Editing a minibinder against a Nocardia DUF4873 protein

The target is a DUF4873 domain-containing protein from Nocardia, or possibly one domain of it. Its binding site spans strands and loops that mix aromatic and charged side chains.

Target sequence: MTDYDYVGPATVTVGGRDIAVELVLRGHFQGIDGIYRWYGRIRPNPELATAVGDRAEGTVETSFGTAAAVFGDLDFWDRYRVSGRSTPPFFVPKCLADLDDPATTG

Starting minibinder, 85 residues: SYEEMSERKRRALEKFIRELKKRGMKDPKLIAAIMAFMIALLGGPDPGNSPDPLEDAEKALLKMIKSPRNRRIFRAAFRRFKAMG

Folding the sequences together gives this model.
């Protein structure tokens, strides 16, 4: 549970505003209901705080894609929680060919 | 540090420690160790790239709590703490 699936920049769209942020995301396949769920935290960002307030819905865009998201639940370090389900806005490797692995050539 | 913790963090920590005691955790050395860990966590620097610093903390703290009874008490109290932030 300590490995992240994405760390880096993203554009959050909330209330018609596009806000550049830095965030971390991870995901997992929920075995009980069979749904892929993803979530993460957005580094403190005053513009985002103005746009989200307590809770908001919108989208998260990275270089890997865009997904619907819910924003809220500030943690003790003033980072908004972001979450969604189904296709995440980050790359999920499916085989070794999707990874940079120089040991594979042996 | 404790002094640099926000009032929100201090109140949450106080509630958590009170909950541990209320649920029956009596070992003062264990309670002190848990409190010191939580002060370092909450009063320390930004958790960086960790999306789940409280989950990471829970796993680390459970490694130092060996009694099944104390582990059960810790899990119940920590669940309430996580709901606060």
């Amino acid at each position: 549970m300590t490995d992240y699936d994405y760390v880096g920049p993203a554009t959050v769209t909330v209330g018609g505003r596009d806000i550049a942020v830095e965030l971390v995301l991870r995901g997992h396949f929920q075995g009980i209901d069979g749904i892929y769920r993803w979530y993460g935290r957005i580094r403190p960002n005053p513009e985002l705080a103005t746009a989200v307030g307590d809770r908001a819905e919108g989208t998260v865009e990275t270089s890997f894609g865009t997904a619907a998201a819910v924003f809220g639940d500030l943690d003790f370090w003033d980072r908004y929680r972001v979450s969604g389900r189904s296709t995440p806005p980050f790359f999920v490797p499916k085989c070794l060919a999707d990874l940079d692995d120089p040991a594979t050539t042996g | 540090s404790y002094e640099e913790m926000s009032e929100r963090k201090r109140r949450a920590l106080e509630k958590f420690i009170r909950e541990l005691k209320k649920r029956g955790m009596k070992d003062p050395k264990l309670i002190a160790a848990i409190m010191a860990f939580m002060i370092a966590l909450l009063g320390g620097p930004d958790p960086g790239n960790s999306p789940d610093p409280l989950e990471d903390a829970e796993k680390a703290l459970l490694k130092m709590i060996k009694s099944p009874r104390n582990r059960r008490i810790f899990r119940a109290a920590f669940r309430r703490f996580k709901a606060m932030g």

At the start, the binder's four helices gather around the target's loop residues Phe76 and Trp77. The binder loop between helices 2 and 3 reaches target Tyr4, Val7, Val24 and Tyr39, along with target Arg26, Arg43 and Arg79.

All structures and binding changes here are computed from modelled interfaces, and none is measured. Each design is made from, and compared with, the best so far, called the working design. Residues belong to the binder unless marked as the target's.

The first design combines p.Leu41Ile and p.Ser50Tyr, and is predicted to weaken binding. Leu41 in helix 2 rests against target Trp77, while the loop residue Ser50 makes a backbone hydrogen bond to target Arg79. The edited binder cannot be placed reliably, so its contacts are unknown. Isoleucine's branching near the backbone or tyrosine's bulk could be responsible.

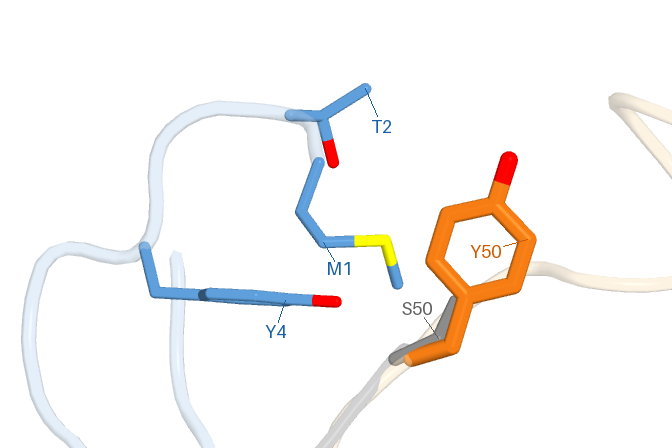
The p.Ser50Tyr edit, with the old side chain gray, the new one orange, and target Met1, Thr2 and Tyr4 blue. Dashes in these pictures mark polar contacts in a single prediction; some don't hold up in repeat predictions, and the text doesn't count them.

Together, p.Leu42His and p.Pro53Glu are predicted to diminish binding. Leu42 in helix 2 touches target Phe76 and Trp77, and Pro53 in helix 3 meets the same tryptophan. No dependable complex emerges, but polar replacements plausibly make poorer partners for these rings.

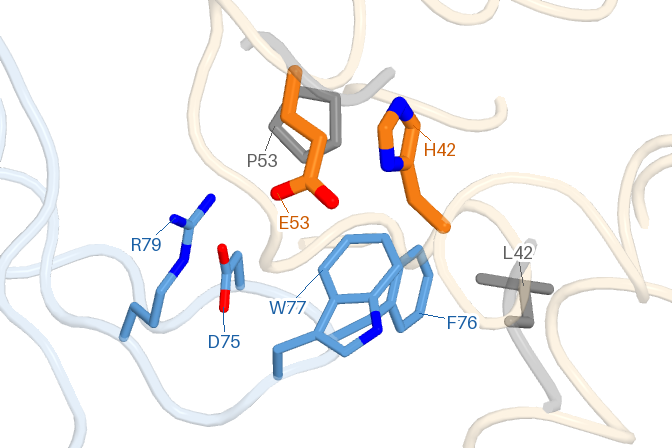
Edits p.Leu42His and p.Pro53Glu, overlaid on the earlier pose, near target Phe76 and Trp77.

With p.Leu41Trp and p.Pro47Asp, binding is predicted to weaken. Leu41 and the loop's Pro47 both contact target Trp77, and Pro47 also meets target Arg79. Aspartate might seem a natural partner for arginine, yet the binder's placement becomes uncertain. Lost proline rigidity or crowding by the new tryptophan may outweigh any attraction.

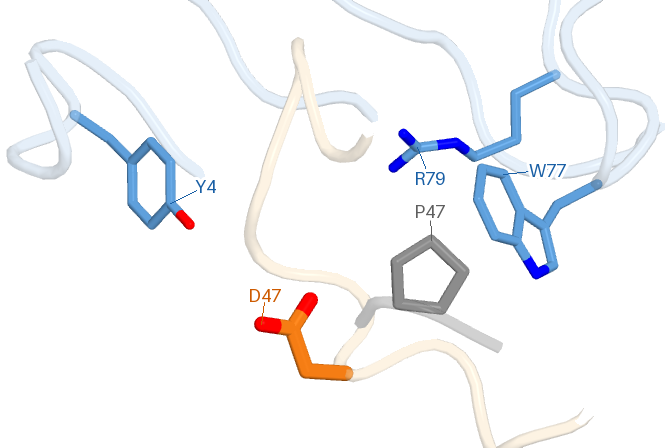
The p.Pro47Asp edit, overlaid on the earlier pose, near target Tyr4, Trp77 and Arg79.

Pairing p.Leu42Ala with p.Lys59Asp is predicted to diminish binding. Alanine removes most of the side chain that covers target Phe76 and Trp77, whereas Lys59 in helix 3 only grazes target Met1. Lost packing seems the likelier cause, though there is no reliable structure and the charge reversal may contribute.

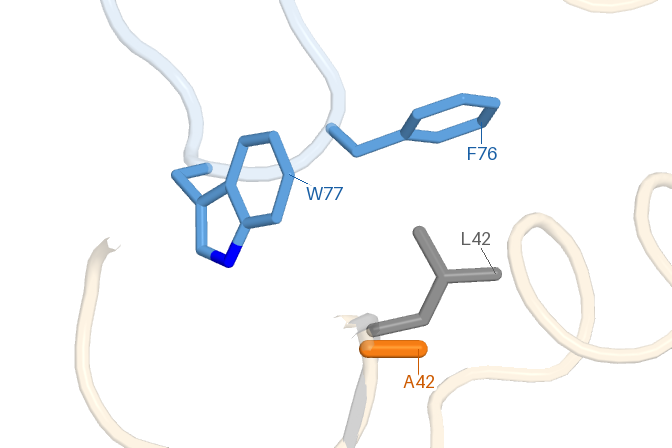
The p.Leu42Ala edit, overlaid on the earlier pose, beside target Phe76 and Trp77.

A design carrying p.Asn49Tyr and p.Leu54Trp is predicted to weaken binding. Asn49 in the loop lies against target Tyr4, Val7 and Val24, and Leu54 in helix 3 against target Phe76 and Trp77. Where the larger rings would settle is unresolved, and either might crowd its neighbours. The starting sequence remains the working design.

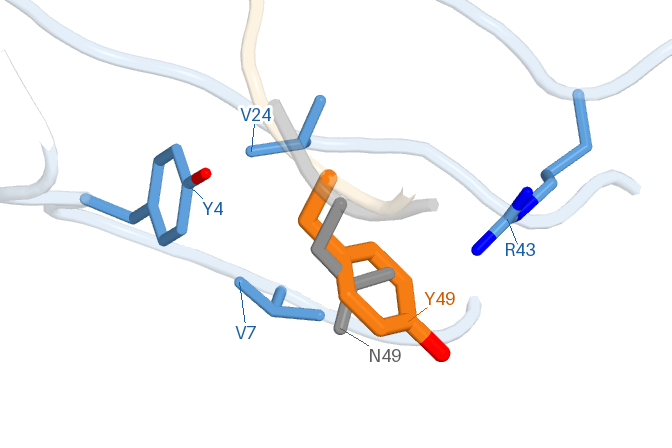
The p.Asn49Tyr edit with target Tyr4, Val7, Val24 and Arg43.

The edits p.Gly48Arg and p.Pro51Val are predicted to boost binding greatly. In the loop, Val51 keeps proline's contacts with target Val24, Arg26 and Tyr39, and exchanges target Tyr4 for Leu25. Arg48 only brushes the target and lacks glycine's backbone hydrogen bond to target Arg79. Asp46 also loses its salt bridge to target Arg43, and Asp56 approaches the like-charged target Asp3. These contacts hardly explain the gain. Valine may let the loop settle better against the strands, but neither edit is tested alone. Both enter the working design.

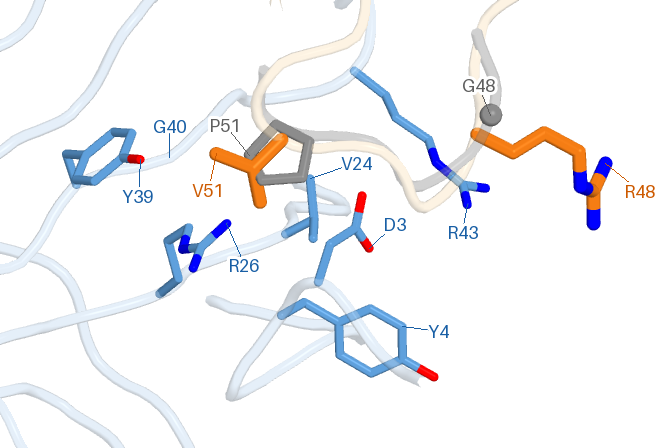
Edits p.Pro51Val and p.Gly48Arg with target Tyr4, Val24, Arg26, Tyr39 and Arg43.

Adding p.Gly44Ile and p.Asp52Pro is predicted to weaken binding sharply. Gly44 has no lasting target contact, while Asp52 lies against target Tyr39 and hydrogen-bonds to it. The new complex is uncertain. Both edits restrict the loop's backbone, and proline also removes a polar side chain, so loop shape and hydrogen bonding may each suffer.

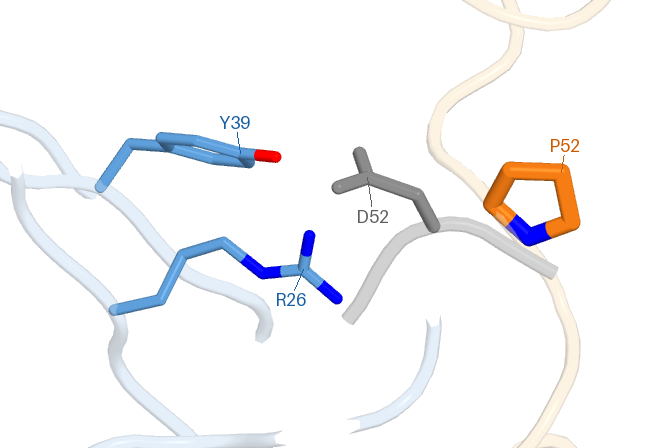
The p.Asp52Pro edit beside target Arg26 and Tyr39.

Next come p.Pro53Arg and p.Asp56Asn, which are predicted to diminish binding greatly. Both lie in helix 3. Asparagine should ease repulsion from target Asp3, but arginine replaces a compact ring against target Trp77 with a long, charged chain. That cost may dominate, although no trustworthy arrangement is available to show it.

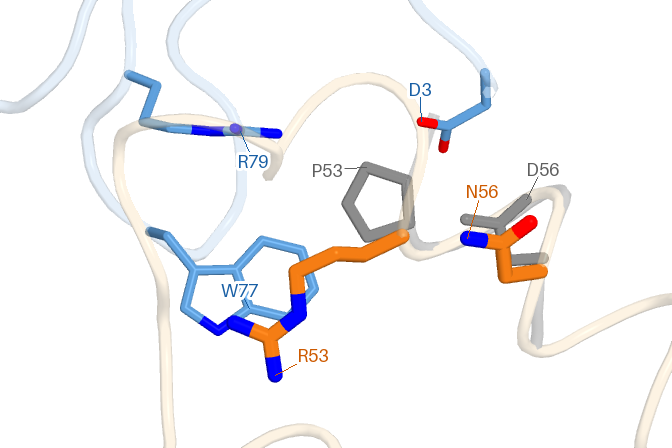
Edits p.Pro53Arg and p.Asp56Asn, overlaid on the earlier pose, near target Asp3, Trp77 and Arg79.

With p.Pro47Asn and p.Phe81Val, binding is predicted to weaken severely. Pro47 fits against target Trp77 and Arg79, and Phe81 reaches from helix 4 to target Phe76. The binder no longer has a well-defined placement, perhaps because both target rings lose nonpolar cover at once.

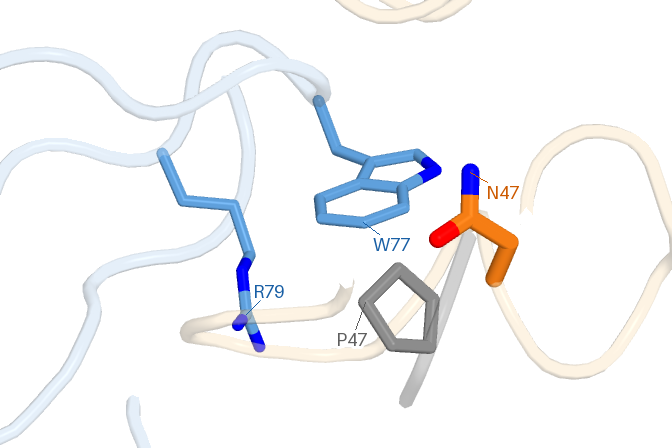
The p.Pro47Asn edit, overlaid on the earlier pose, beside target Trp77 and Arg79.

Combining p.Ser50Tyr and p.Asp52Ser is predicted to diminish binding steeply. The original residues hydrogen-bond to target Arg79 and Tyr39 respectively, and their replacements cannot be located with confidence. Serine may not reproduce aspartate's bond. Tyrosine at position 50 has now appeared in two poorer designs, though never alone.

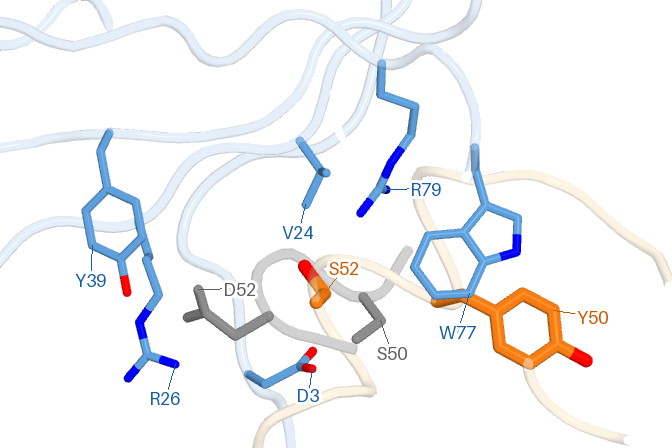
Edits p.Ser50Tyr and p.Asp52Ser, overlaid on the earlier pose, near target Arg26, Tyr39 and Arg79.

On its own, p.Ser50Thr is predicted to strengthen binding. Thr50 preserves the backbone hydrogen bond to target Arg79, Pro47 gains one to that same residue, and Arg48 now rests against target Arg43. Because the gains appear in neighbouring residues, threonine's small, branched side chain may work by steadying the loop. The edit is carried forward.

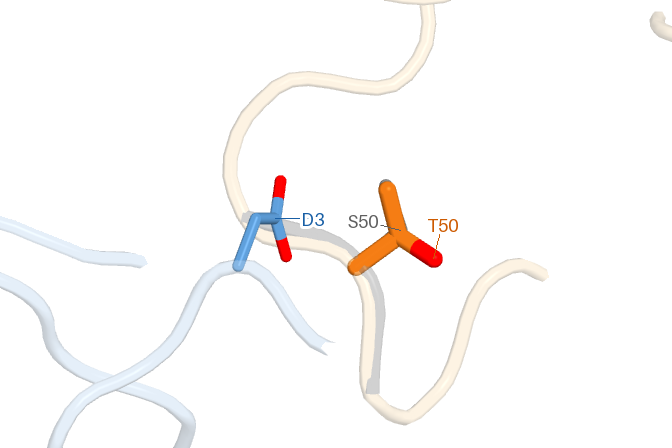
The p.Ser50Thr edit near target Asp3.

The pair p.Arg8Ile and p.Lys9Tyr is predicted to weaken binding greatly. From helix 1, Arg8 hydrogen-bonds to the backbone of target Asp75 and leans on target Phe76, while Lys9 touches target Phe76 and Trp77. The new contacts are unresolved, but isoleucine's side chain cannot donate a hydrogen bond. Long charged residues can also pack through their carbon stems, so more hydrophobic replacements need not help.

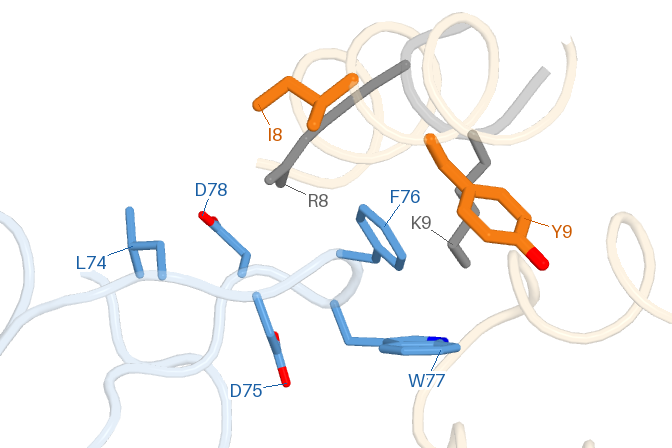
Edits p.Lys9Tyr and p.Arg8Ile with target Asp75, Phe76 and Trp77.

The single edit p.Glu19Asp is predicted to leave binding essentially unchanged. This helix 1 position makes no persistent target contact with either side chain, and its charge is conserved, which probably explains the indifference. The working design keeps Glu19.

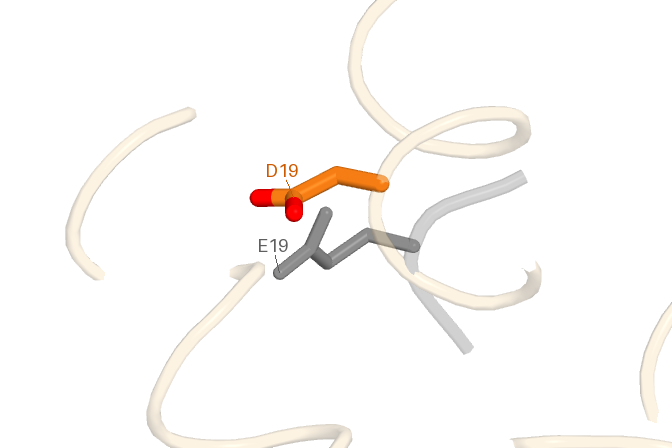
The p.Glu19Asp edit, with no target residue close enough to draw.

Introducing p.Asn49Phe and p.Asn70Asp is predicted to boost binding. Asn49 by now touches only target Tyr4, whereas Phe49 also reaches target Val7, a nonpolar pairing suited to a phenyl ring. Nearby, Asp46 regains its salt bridge to target Arg43 and settles against target Pro44 and Arg79. Position 70 in helix 4 has no stable contact before or after, so Phe49 is the likelier contributor, though it is not isolated. Both edits join the working design.

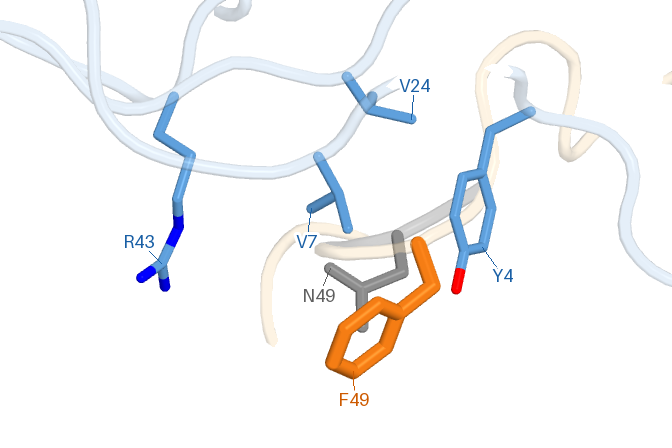
The p.Asn49Phe edit with target Tyr4, Val7, Val24 and Arg43.

After p.Arg48Ala, binding is predicted to diminish. Arg48 lies against target Arg43 despite their like charges, while alanine merely skims the surface. Asp46 loses its salt bridge and its packing against target Pro44 and Arg79, although Met84 gains contact with target Phe76. Arginine's packing and support of the loop apparently outweigh the repulsion, and it stays.

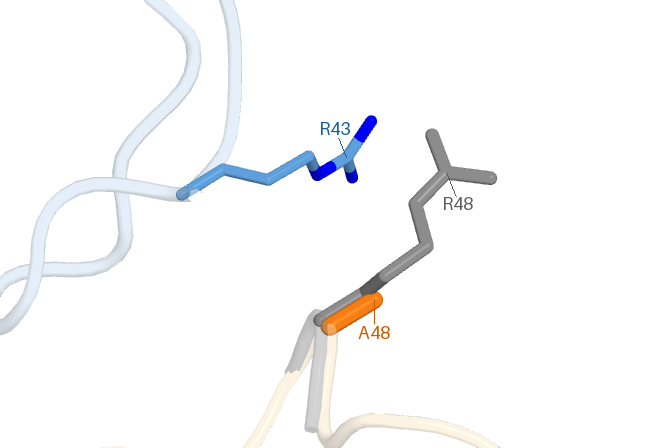
The p.Arg48Ala edit beside target Arg43.

The design with p.Leu42Phe and p.Phe49Ala is predicted to weaken binding. Phe42 still meets target Phe76 and Trp77, but Ala49 loses target Val7, and Asp46 again gives up its salt bridge and neighbouring packing. New contacts from Lys9 to target Trp77 and Met84 to target Phe76 do not appear to compensate. A less well seated loop is a plausible cause.

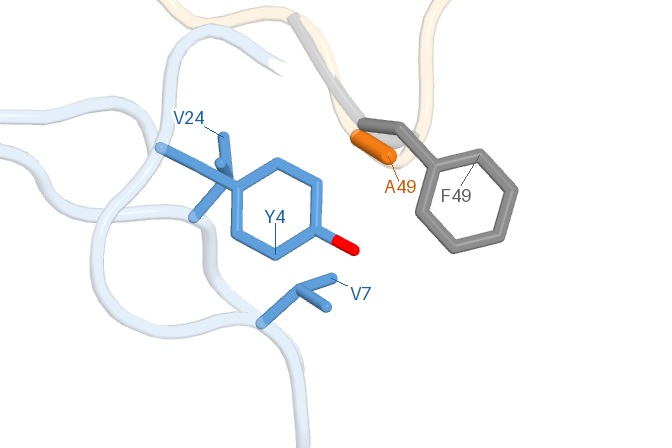
The p.Phe49Ala edit with target Tyr4, Val7 and Val24.

Making p.Arg8Pro and p.Pro53Leu is predicted to diminish binding sharply. Proline cannot supply Arg8's hydrogen bond to target Asp75 and may distort helix 1, while leucine changes the shape presented to target Trp77. Without a reliable complex, either explanation remains open.

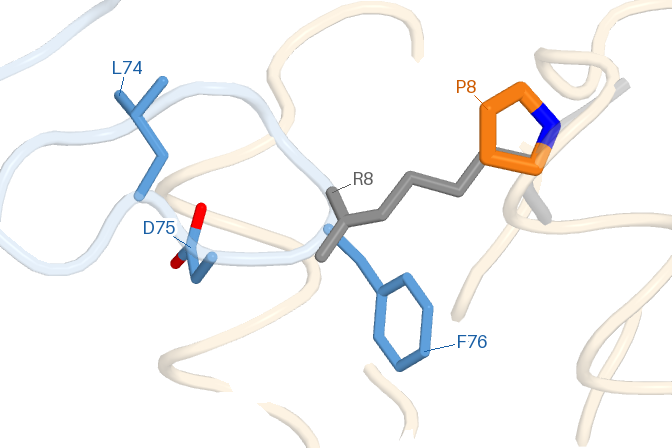
The p.Arg8Pro edit, overlaid on the earlier pose, near target Leu74, Asp75 and Phe76.

With p.Leu54Met and p.Phe81Trp, binding is predicted to weaken greatly. Both replacements still touch target Phe76, and Met54 retains target Trp77. Salt bridges even form from Arg8 to target Asp78 and from Glu55 to target Arg26, while Asp46 loses packing against target Pro44, Trp77 and Arg79. The contacts do not readily explain so large a drop, and neither edit is kept.

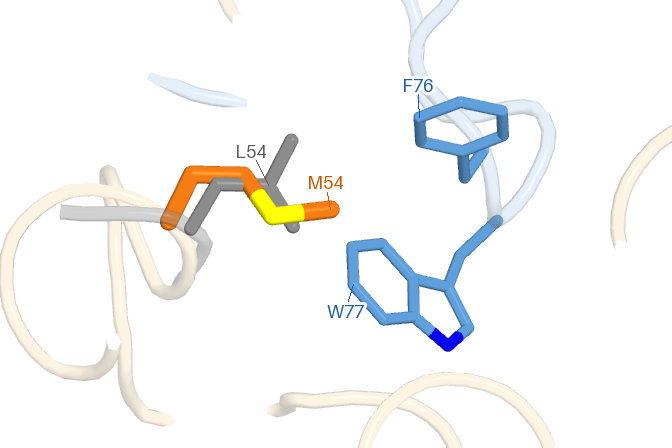
The p.Leu54Met edit beside target Phe76 and Trp77.

The best design overall carries p.Gly48Arg, p.Asn49Phe, p.Ser50Thr, p.Pro51Val and p.Asn70Asp. Together these are predicted to strengthen binding greatly over the start, with a confidently modelled interface.

Final sequence: SYEEMSERKRRALEKFIRELKKRGMKDPKLIAAIMAFMIALLGGPDPRFTVDPLEDAEKALLKMIKSPRDRRIFRAAFRRFKAMG

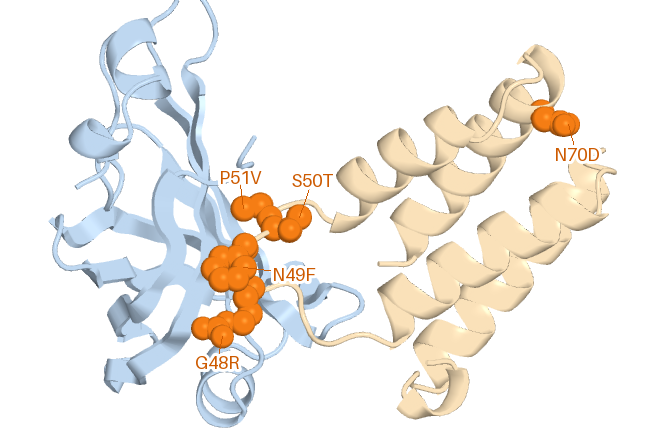
The whole final complex, with the target pale blue, the binder pale orange and side chains that differ from the start as orange spheres.

Around target Phe76 and Trp77, the predictions favor a close nonpolar fit from Ala12, Leu41, Leu42, Pro47, Pro53, Leu54 and Phe81. Arg8 and Lys9 add packing, and Arg8 also bonds to the target's backbone. Every design that resizes, reshapes or adds polarity to this group fares worse, although paired edits leave individual blame uncertain.

In the loop, the predictions favor arginine over alanine at 48, phenylalanine at 49 against target Tyr4 and Val7, threonine at 50, and valine at 51 against the strands. This loop makes backbone hydrogen bonds to target Arg79, flanked by salt bridges from Asp46 to target Arg43 and from Asp52 to target Arg26. The predictions discourage trimming positions 48 and 49 to alanine, placing tyrosine at 50 or replacing Asp52, though of these only the edit at 48 is tested alone. They also favor preserving close packing, even where it brings like charges together.